Mutating a nanobody against ribosomal protein bS6m

The target was small ribosomal subunit protein bS6m from Boreoeutheria.

Target sequence: MPRYELALILKAMRRPETAAALKRTIESLMDRGAIVRNLESLGERALPYRISSHSQQHSRGGYFLVDFYAPTSAVENILEHLARDIDVVRPNIVKHPLTQEVKECDGIVPVPLEEKLYSTKRRKK

Starting nanobody, numbered sequentially along the chain: QLQLVESGGGLVQAGGSMRLSCAASRNLVFADQGWHRQAPGKQRELVAKIFLGEPEYADSVKGRFTISRDNTKNTVYLQMNSLKVEDTAVYYCAARDTLSEREYWGQGTQVTVSS

Predicted structure:
């Protein structure tokens, strides 16, 4: 399955409403066969200009990134579903700029037990 | 870094159409991208921009120009119809990353509209 980023702008709302909208968004991705890797909040920010959504104009929004895998055929359906959500100002899905990172340096199996206490990130040039 | 490359400019007769393309070297997820133009002896002016599918146009081009983005090709297009001699200018692709607030500019492409 290809890897995508969902660029999500939610309308400015209180924390409980924002959390509910994010929950709906993640559930709708998984219902359509997505595997969600990460959800990141980038904060509430000004929009570059006022944007109309669901008969309301917005000058600010909550910015979020969702990193996920999904079937290519699901992407359009995901976008259409999110566009109908009254709390979503704009969804946008792009292919992830990096393919899956190959080097998870702490592989699962070969580390002897006593050495696990001193695991270090590889610091490479 | 991000590089923007314009293409599609040239000579066209008044009333004609032309499409400009701006290819970006990588995706900007929350990019405010668009086109500016500068005619000889004039200041550079906004023509059109687009943010997450929401376009904005200068009054002088509304109804004649259409901006769009192809996320699969990281390319922004400006479809210019009903061109007028006063549309003659160097057209610059620009992008602003709304997260970092860095601005990026292309080299410009000449559009010349002859009467």
């Amino acid at each position: 399955m290809p890897r995508y980023e969902l660029a999500l702008i939610l309308k400015a709302m209180r924390r409980p409403e924002t959390a509910a909208a994010l929950k709906r968004t993640i559930e709708s991705l998984m219902d359509r066969g997505a595997i969600v890797r990460n959800l990141e909040s980038l904060g509430e920010r000004a929009l570059p200009y006022r944007i109309s959504s669901h008969s309301q104009q917005h000058s600010r929004g909550g910015y979020f990134l969702v990193d996920f895998y999904a079937p290519t055929s699901a992407v359009e359906n995901i976008l259409e579903h999110l566009a109908r959500d009254i709390d979503v100002v704009r969804p946008n899905i792009v292919k992830h700029p990096l393919t899956q990172e190959v080097k998870e340096c702490d592989g699962i199996v070969p580390v002897p037990l006593e050495e696990k206490l001193y695991s270090t990130k590889r610091r490479k040039k | 870094q991000l590089q923007l490359v314009e293409s599609g400019g040239g000579l066209v007769q008044a009333g004609g159409s032309m499409r400009l393309s701006c290819a970006a070297s990588r995706n900007l997820v929350f990019a405010d991208q668009g086109w500016h133009r500068q005619a000889p002896g004039k200041q550079r002016e906004l023509v059109a921009k687009i943010f997450l599918g929401e376009p904005e146009y200068a009054d002088s081009v509304k109804g004649r120009f259409t901006i769009s983005r192809d996320n699969t090709k990281n390319t922004v297009y400006l479809q210019m119809n009903s061109l007028k001699v006063e549309d003659t200018a160097v057209y610059y692709c620009a992008a602003r990353d709304t997260l970092s607030e860095r601005e990026y500019w292309g080299q410009g492409t000449q559009v010349t509209v002859s009467s």

All structures and binding outcomes here were estimated by computation, and none was measured.

The first step combined F30->Y in CDR1 with I50->Y in CDR2. F30 lay against target A7, I9, L42, Y63 and L65, while I50 only grazed target Y49. When these mutations were applied, predicted binding weakened sharply. The variant could not be placed reliably. A hydroxyl may suit the largely hydrophobic patch around F30 poorly, but either mutation could have been responsible.

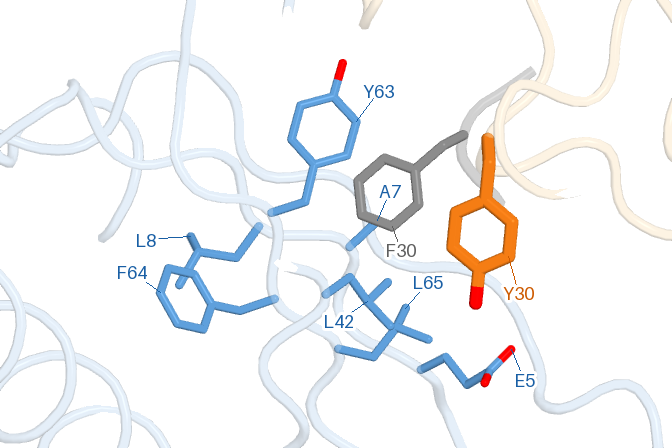
F30->Y laid onto the parent's pose near target A7, L42, Y63 and L65, with the old side chain gray, the new one orange and target residues blue. Here and below, any dashes link polar atoms that lie close in one sampled model; the text follows the consensus of the predictions, so the two can differ.

Step two paired V29->I with T98->I in CDR3. V29 rested on target A7 and L65, and T98 brushed target R45, P48 and Y63. As a variant of the parent sequence, this was a weaker predicted binder. Its position was uncertain, leaving no contacts to explain the loss.

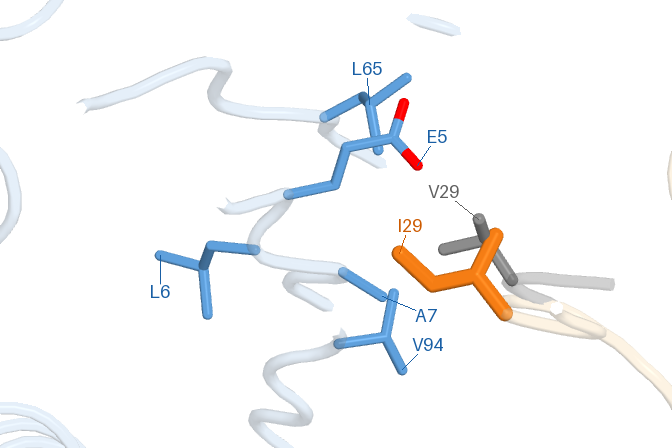
V29->I beside target A7, L65 and V94.

Step three made I50->V and T98->L, changing the residues that skimmed target Y49 and target R45, P48 and Y63, respectively. The main finding was a much weaker modelled interaction. No dependable complex emerged. Both sites were marginal to the interface, so the damage may have been to the nanobody's own shape.

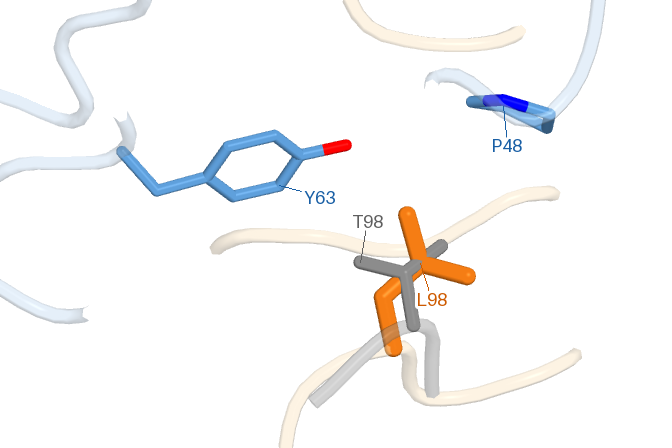
T98->L laid onto the parent's pose near target P48 and Y63.

Step four tried V29->L, over target A7 and L65, with D32->E, where aspartate touched target P48. With both applied, binding was expected to weaken. There was again no trustworthy placement, although one possibility is that a longer side chain crowded CDR1.

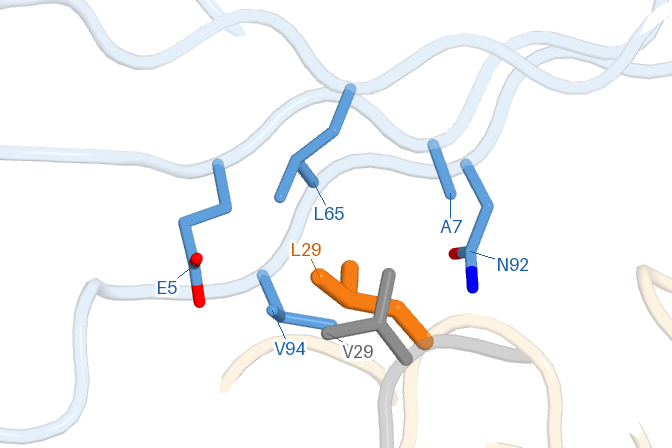
V29->L beside target A7, L65, N92 and V94.

Step five introduced E54->S and E56->Y in CDR2. E54 touched target Y49 and I51, formed a backbone hydrogen bond to Y49 and made a salt bridge with target R90. E56 also leaned on that tyrosine. Relative to the parent sequence, the variant was a stronger predicted binder, and it became the new parent. S54 kept the hydrogen bond and the I51 contact but lost the salt bridge, while Y56 lay against target Y49. Contact between aromatic rings may have outweighed the lost charge pair.

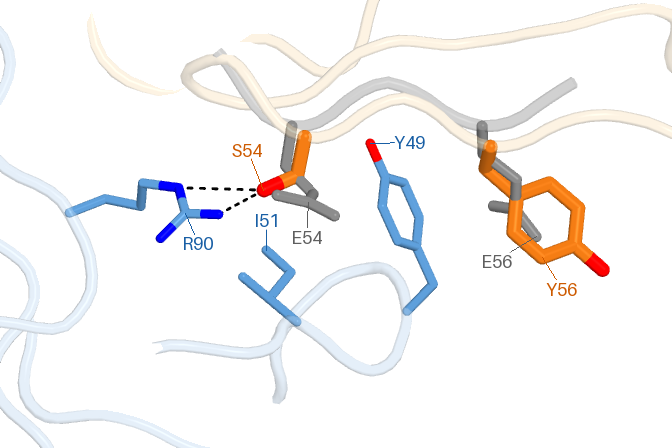
E54->S and E56->Y beside target Y49, I51 and R90.

Step six was L52->M alone. This CDR2 leucine contacted target I9, R90 and N92, and its backbone hydrogen-bonded to R90. The point to note was that the mutation strengthened the computed interaction, so it was kept. M52 preserved those contacts and also reached target A7 and P91, probably because a flexible, unbranched chain could follow the surface of the strands more closely.

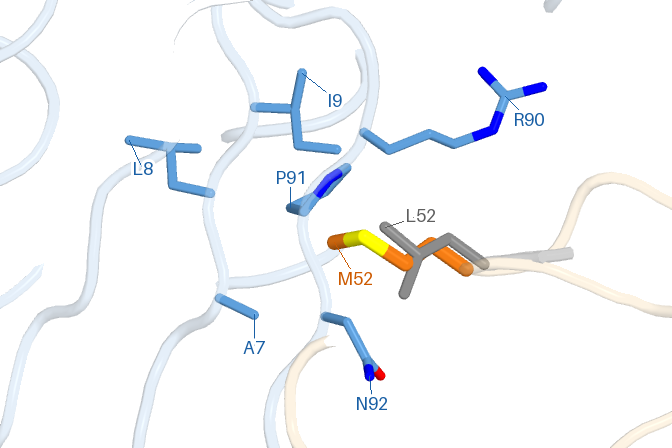
L52->M among target A7, I9, R90, P91 and N92.

Step seven combined S54->W with P55->I. S54 touched target I51 and bonded through its backbone to target Y49, which P55 hardly reached. Once these were applied, predicted binding weakened. W54 rested on target Y49 and I51, and I55 had no stable partner. Binder D32 gained a hydrogen bond to target Y49, but binder positions 51 and 54 lost their backbone bonds to it and Y56 lost contact, suggesting that CDR2 had been displaced.

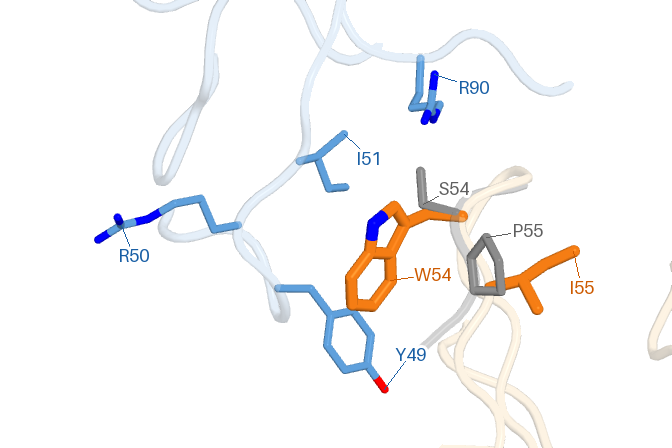
S54->W and P55->I beside target Y49, I51 and R90.

Step eight made K49->L and Y56->V, at binder positions that both lay against target Y49. As a variant of the parent sequence, this was predicted to bind about equally well, and it was not adopted. Both new residues still touched that tyrosine. Its ring may accept aliphatic neighbors too, or the mutations may have offset each other.

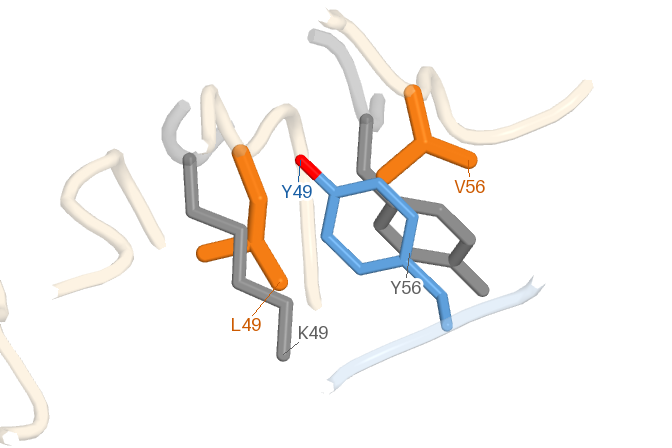
Binder K49->L and Y56->V around target Y49.

Step nine, Y56->E, restored the starting residue where the binder's tyrosine met target Y49. What mattered here was that the modelled interaction weakened. E56 still made the contact, but a charged carboxylate probably offered the ring a poorer surface. This isolated mutation supported a role for Y56 in the gain at step five.

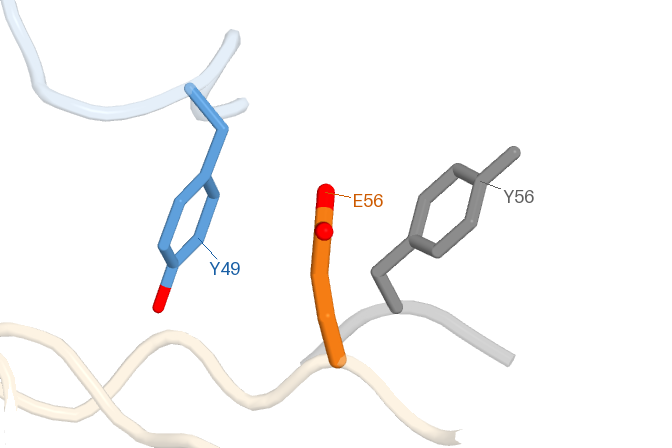
Y56->E beside target Y49.

Step ten was F51->I. This CDR2 phenylalanine sat among target I9, P48, Y49, I51 and Y63, with a backbone hydrogen bond to Y49. When the mutation was applied, predicted binding fell steeply. No reliable arrangement was found. A short, branched side chain probably could not span the target's loop and strands as the flat ring had.

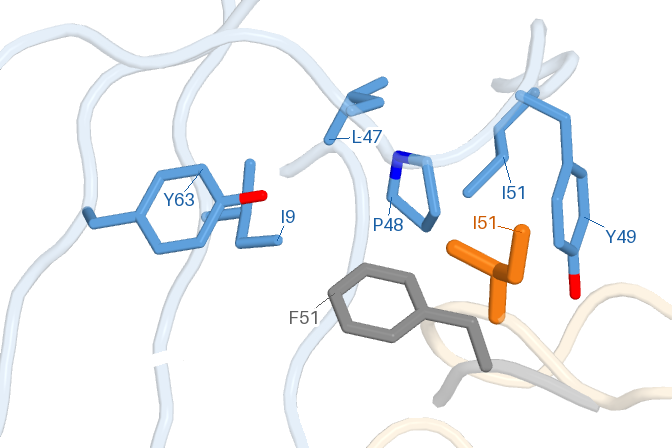
Binder F51->I laid onto the parent's pose among target I9, P48, Y49, I51 and Y63.

Step eleven joined F51->L, in that same pocket, to M52->N, where methionine covered target A7, I9 and R90 through N92. Compared with the parent sequence, this was a far weaker predicted binder. The complex was too uncertain to read. Losing the ring, putting an amide on hydrophobic surface, or both could explain it.

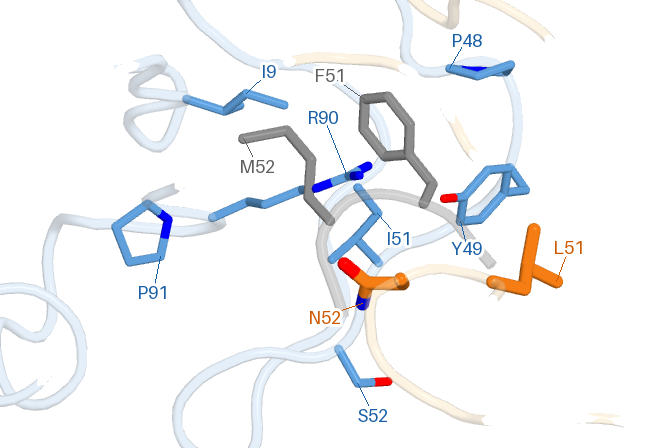
F51->L and M52->N near target I9, Y49, I51 and R90.

Step twelve paired F30->V with P55->Y. F30 spanned target A7, I9, L42, Y63 and L65, while P55 skimmed target Y49. The central result was a greatly weakened computed interaction. V30 reached only target Y63, Y55 remained peripheral, and binder Y56 came off target Y49. Valine was probably too small for the patch, though its effect was not isolated.

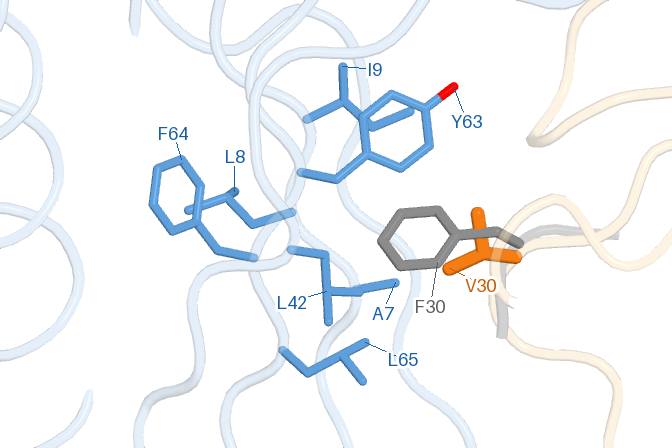
F30->V among target A7, I9, L42, Y63 and L65.

Step thirteen made N27->I, where the CDR1 asparagine rested on target V94. With this mutation, binding was expected to strengthen, and it entered the parent sequence. I27 touched the same valine, plausibly a better partner for a hydrocarbon than for an amide. Elsewhere, binder V29 and T98 gained contact with target A7 and Y63, respectively, while M52 let go of target P91 and N92.

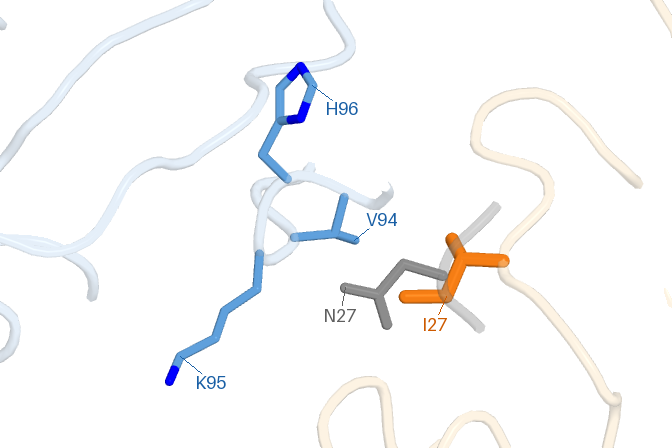
N27->I beside target V94, K95 and H96.

Step fourteen combined I27->R, on target V94, with G53->Y, at a CDR2 glycine without a consistent target contact. Against the parent sequence, this was a much weaker predicted binder. Yet R27 kept target V94, reached P97 and formed a salt bridge with E5, while Y53 hydrogen-bonded to target N92. These added contacts did not explain the loss; perhaps the loop needed glycine's backbone freedom.

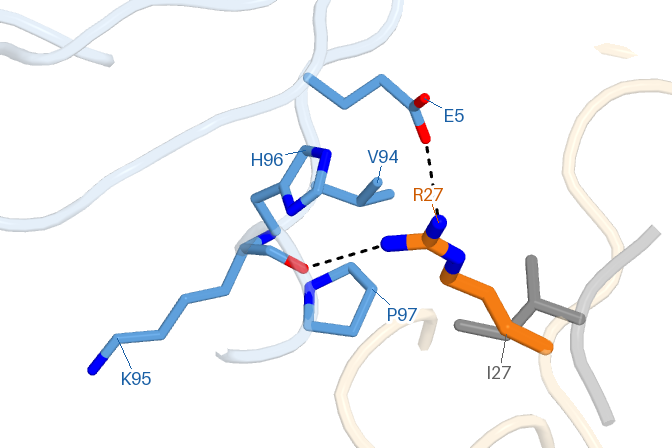
I27->R near target E5, V94 and P97, with the parent laid onto the new pose.

Step fifteen introduced L28->I and T98->V. L28 in CDR1 had no lasting target contact, and T98 now lay against target Y63. The thing to know was that the pair strengthened the modelled interaction, and both were kept. I28 still lacked a steady partner, V98 stayed on target Y63, and M52 regained target P91 and N92. Swapping threonine's hydroxyl for a methyl may have suited the ring without adding bulk, but I28 could also have helped by adjusting its loop.

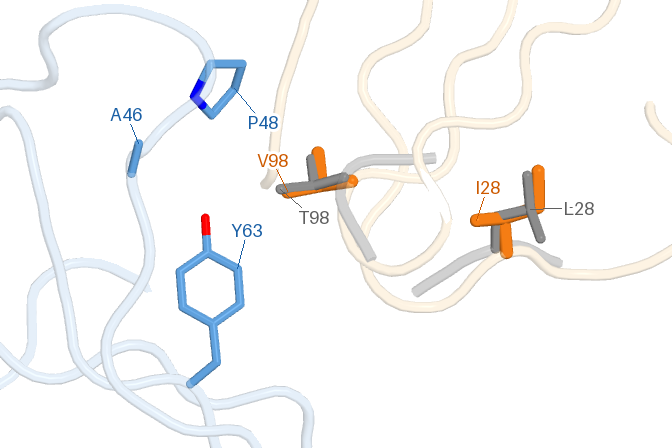
T98->V and L28->I, with target A46, P48 and Y63.

Step sixteen made I50->Y and M52->D. I50 grazed target Y49, whereas M52 stretched across target A7, I9 and R90 through N92. When both were applied, predicted binding dropped sharply. The variant had no dependable placement. Burying a charge near target I9 may have been costly despite nearby R90, although I50->Y had also featured in the large loss at step one.

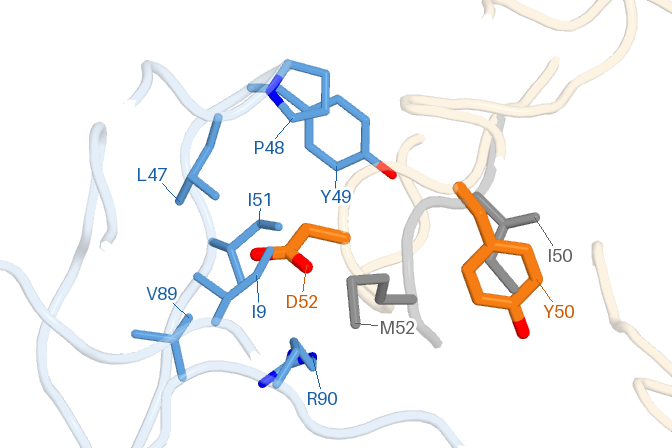
M52->D and I50->Y laid onto the parent's pose near target I9, Y49 and R90.

Step seventeen tested D32->E alone, at the aspartate touching target P48. As a variant of the parent sequence, it was predicted to be about as effective a binder, and the parent stayed. E32 touched target P48 and Y49, while M52 lost target P91 and N92, possibly an even trade. This pointed to V29->L as the likelier problem in step four, though the parent had since changed.

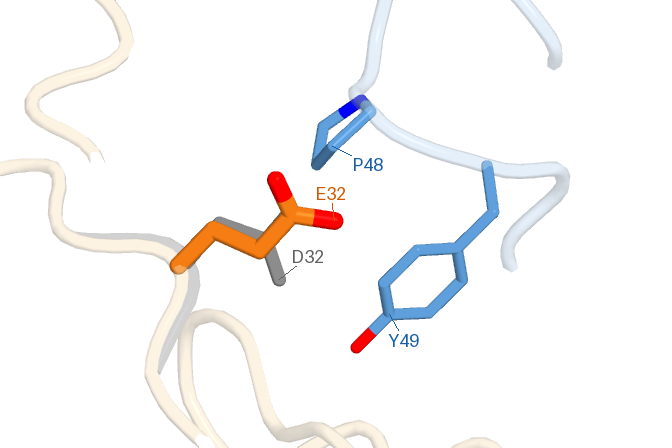
D32->E beside target P48 and Y49.

The best design carried N27->I, L28->I, L52->M, E54->S, E56->Y and T98->V. Its interface was modelled with confidence, and it was predicted to bind far better than the start.

Final sequence: QLQLVESGGGLVQAGGSMRLSCAASRIIVFADQGWHRQAPGKQRELVAKIFMGSPYYADSVKGRFTISRDNTKNTVYLQMNSLKVEDTAVYYCAARDVLSEREYWGQGTQVTVSS

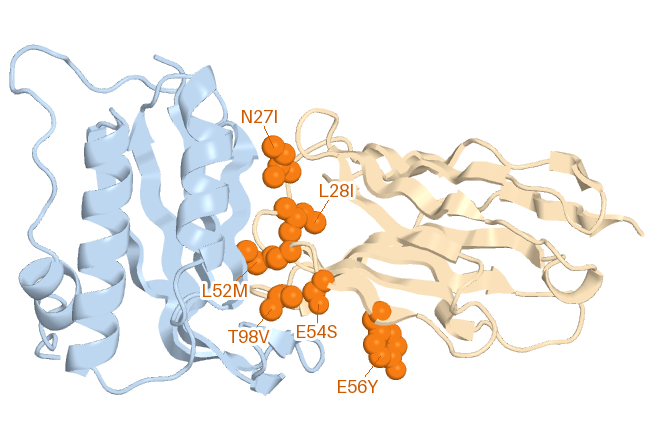
The final complex, with the target pale blue, the binder pale orange and side chains that differ from the start as orange spheres.

Overall, the predictions favored closely fitted hydrophobic side chains on this target's strands and the loop around its Y49. Binder F30 and F51 appeared to carry the interface, both as phenylalanines over target I9 and Y63. Around them, single mutations supported a flexible methionine at binder position 52, isoleucine at 27 against target V94, and tyrosine over glutamate at 56 against target Y49. The favored design also had compact valines at 29 and 98, a small serine at 54, and CDR2 backbone hydrogen bonds to target Y49 and R90.

The predictions disfavored replacing either phenylalanine, placing asparagine or aspartate at 52, enlarging 29, 54 or 98, and altering binder I50, G53 or P55, although all of this except F51->I rested on paired mutations. New salt bridges and hydrogen bonds were no guarantee of stronger predicted binding.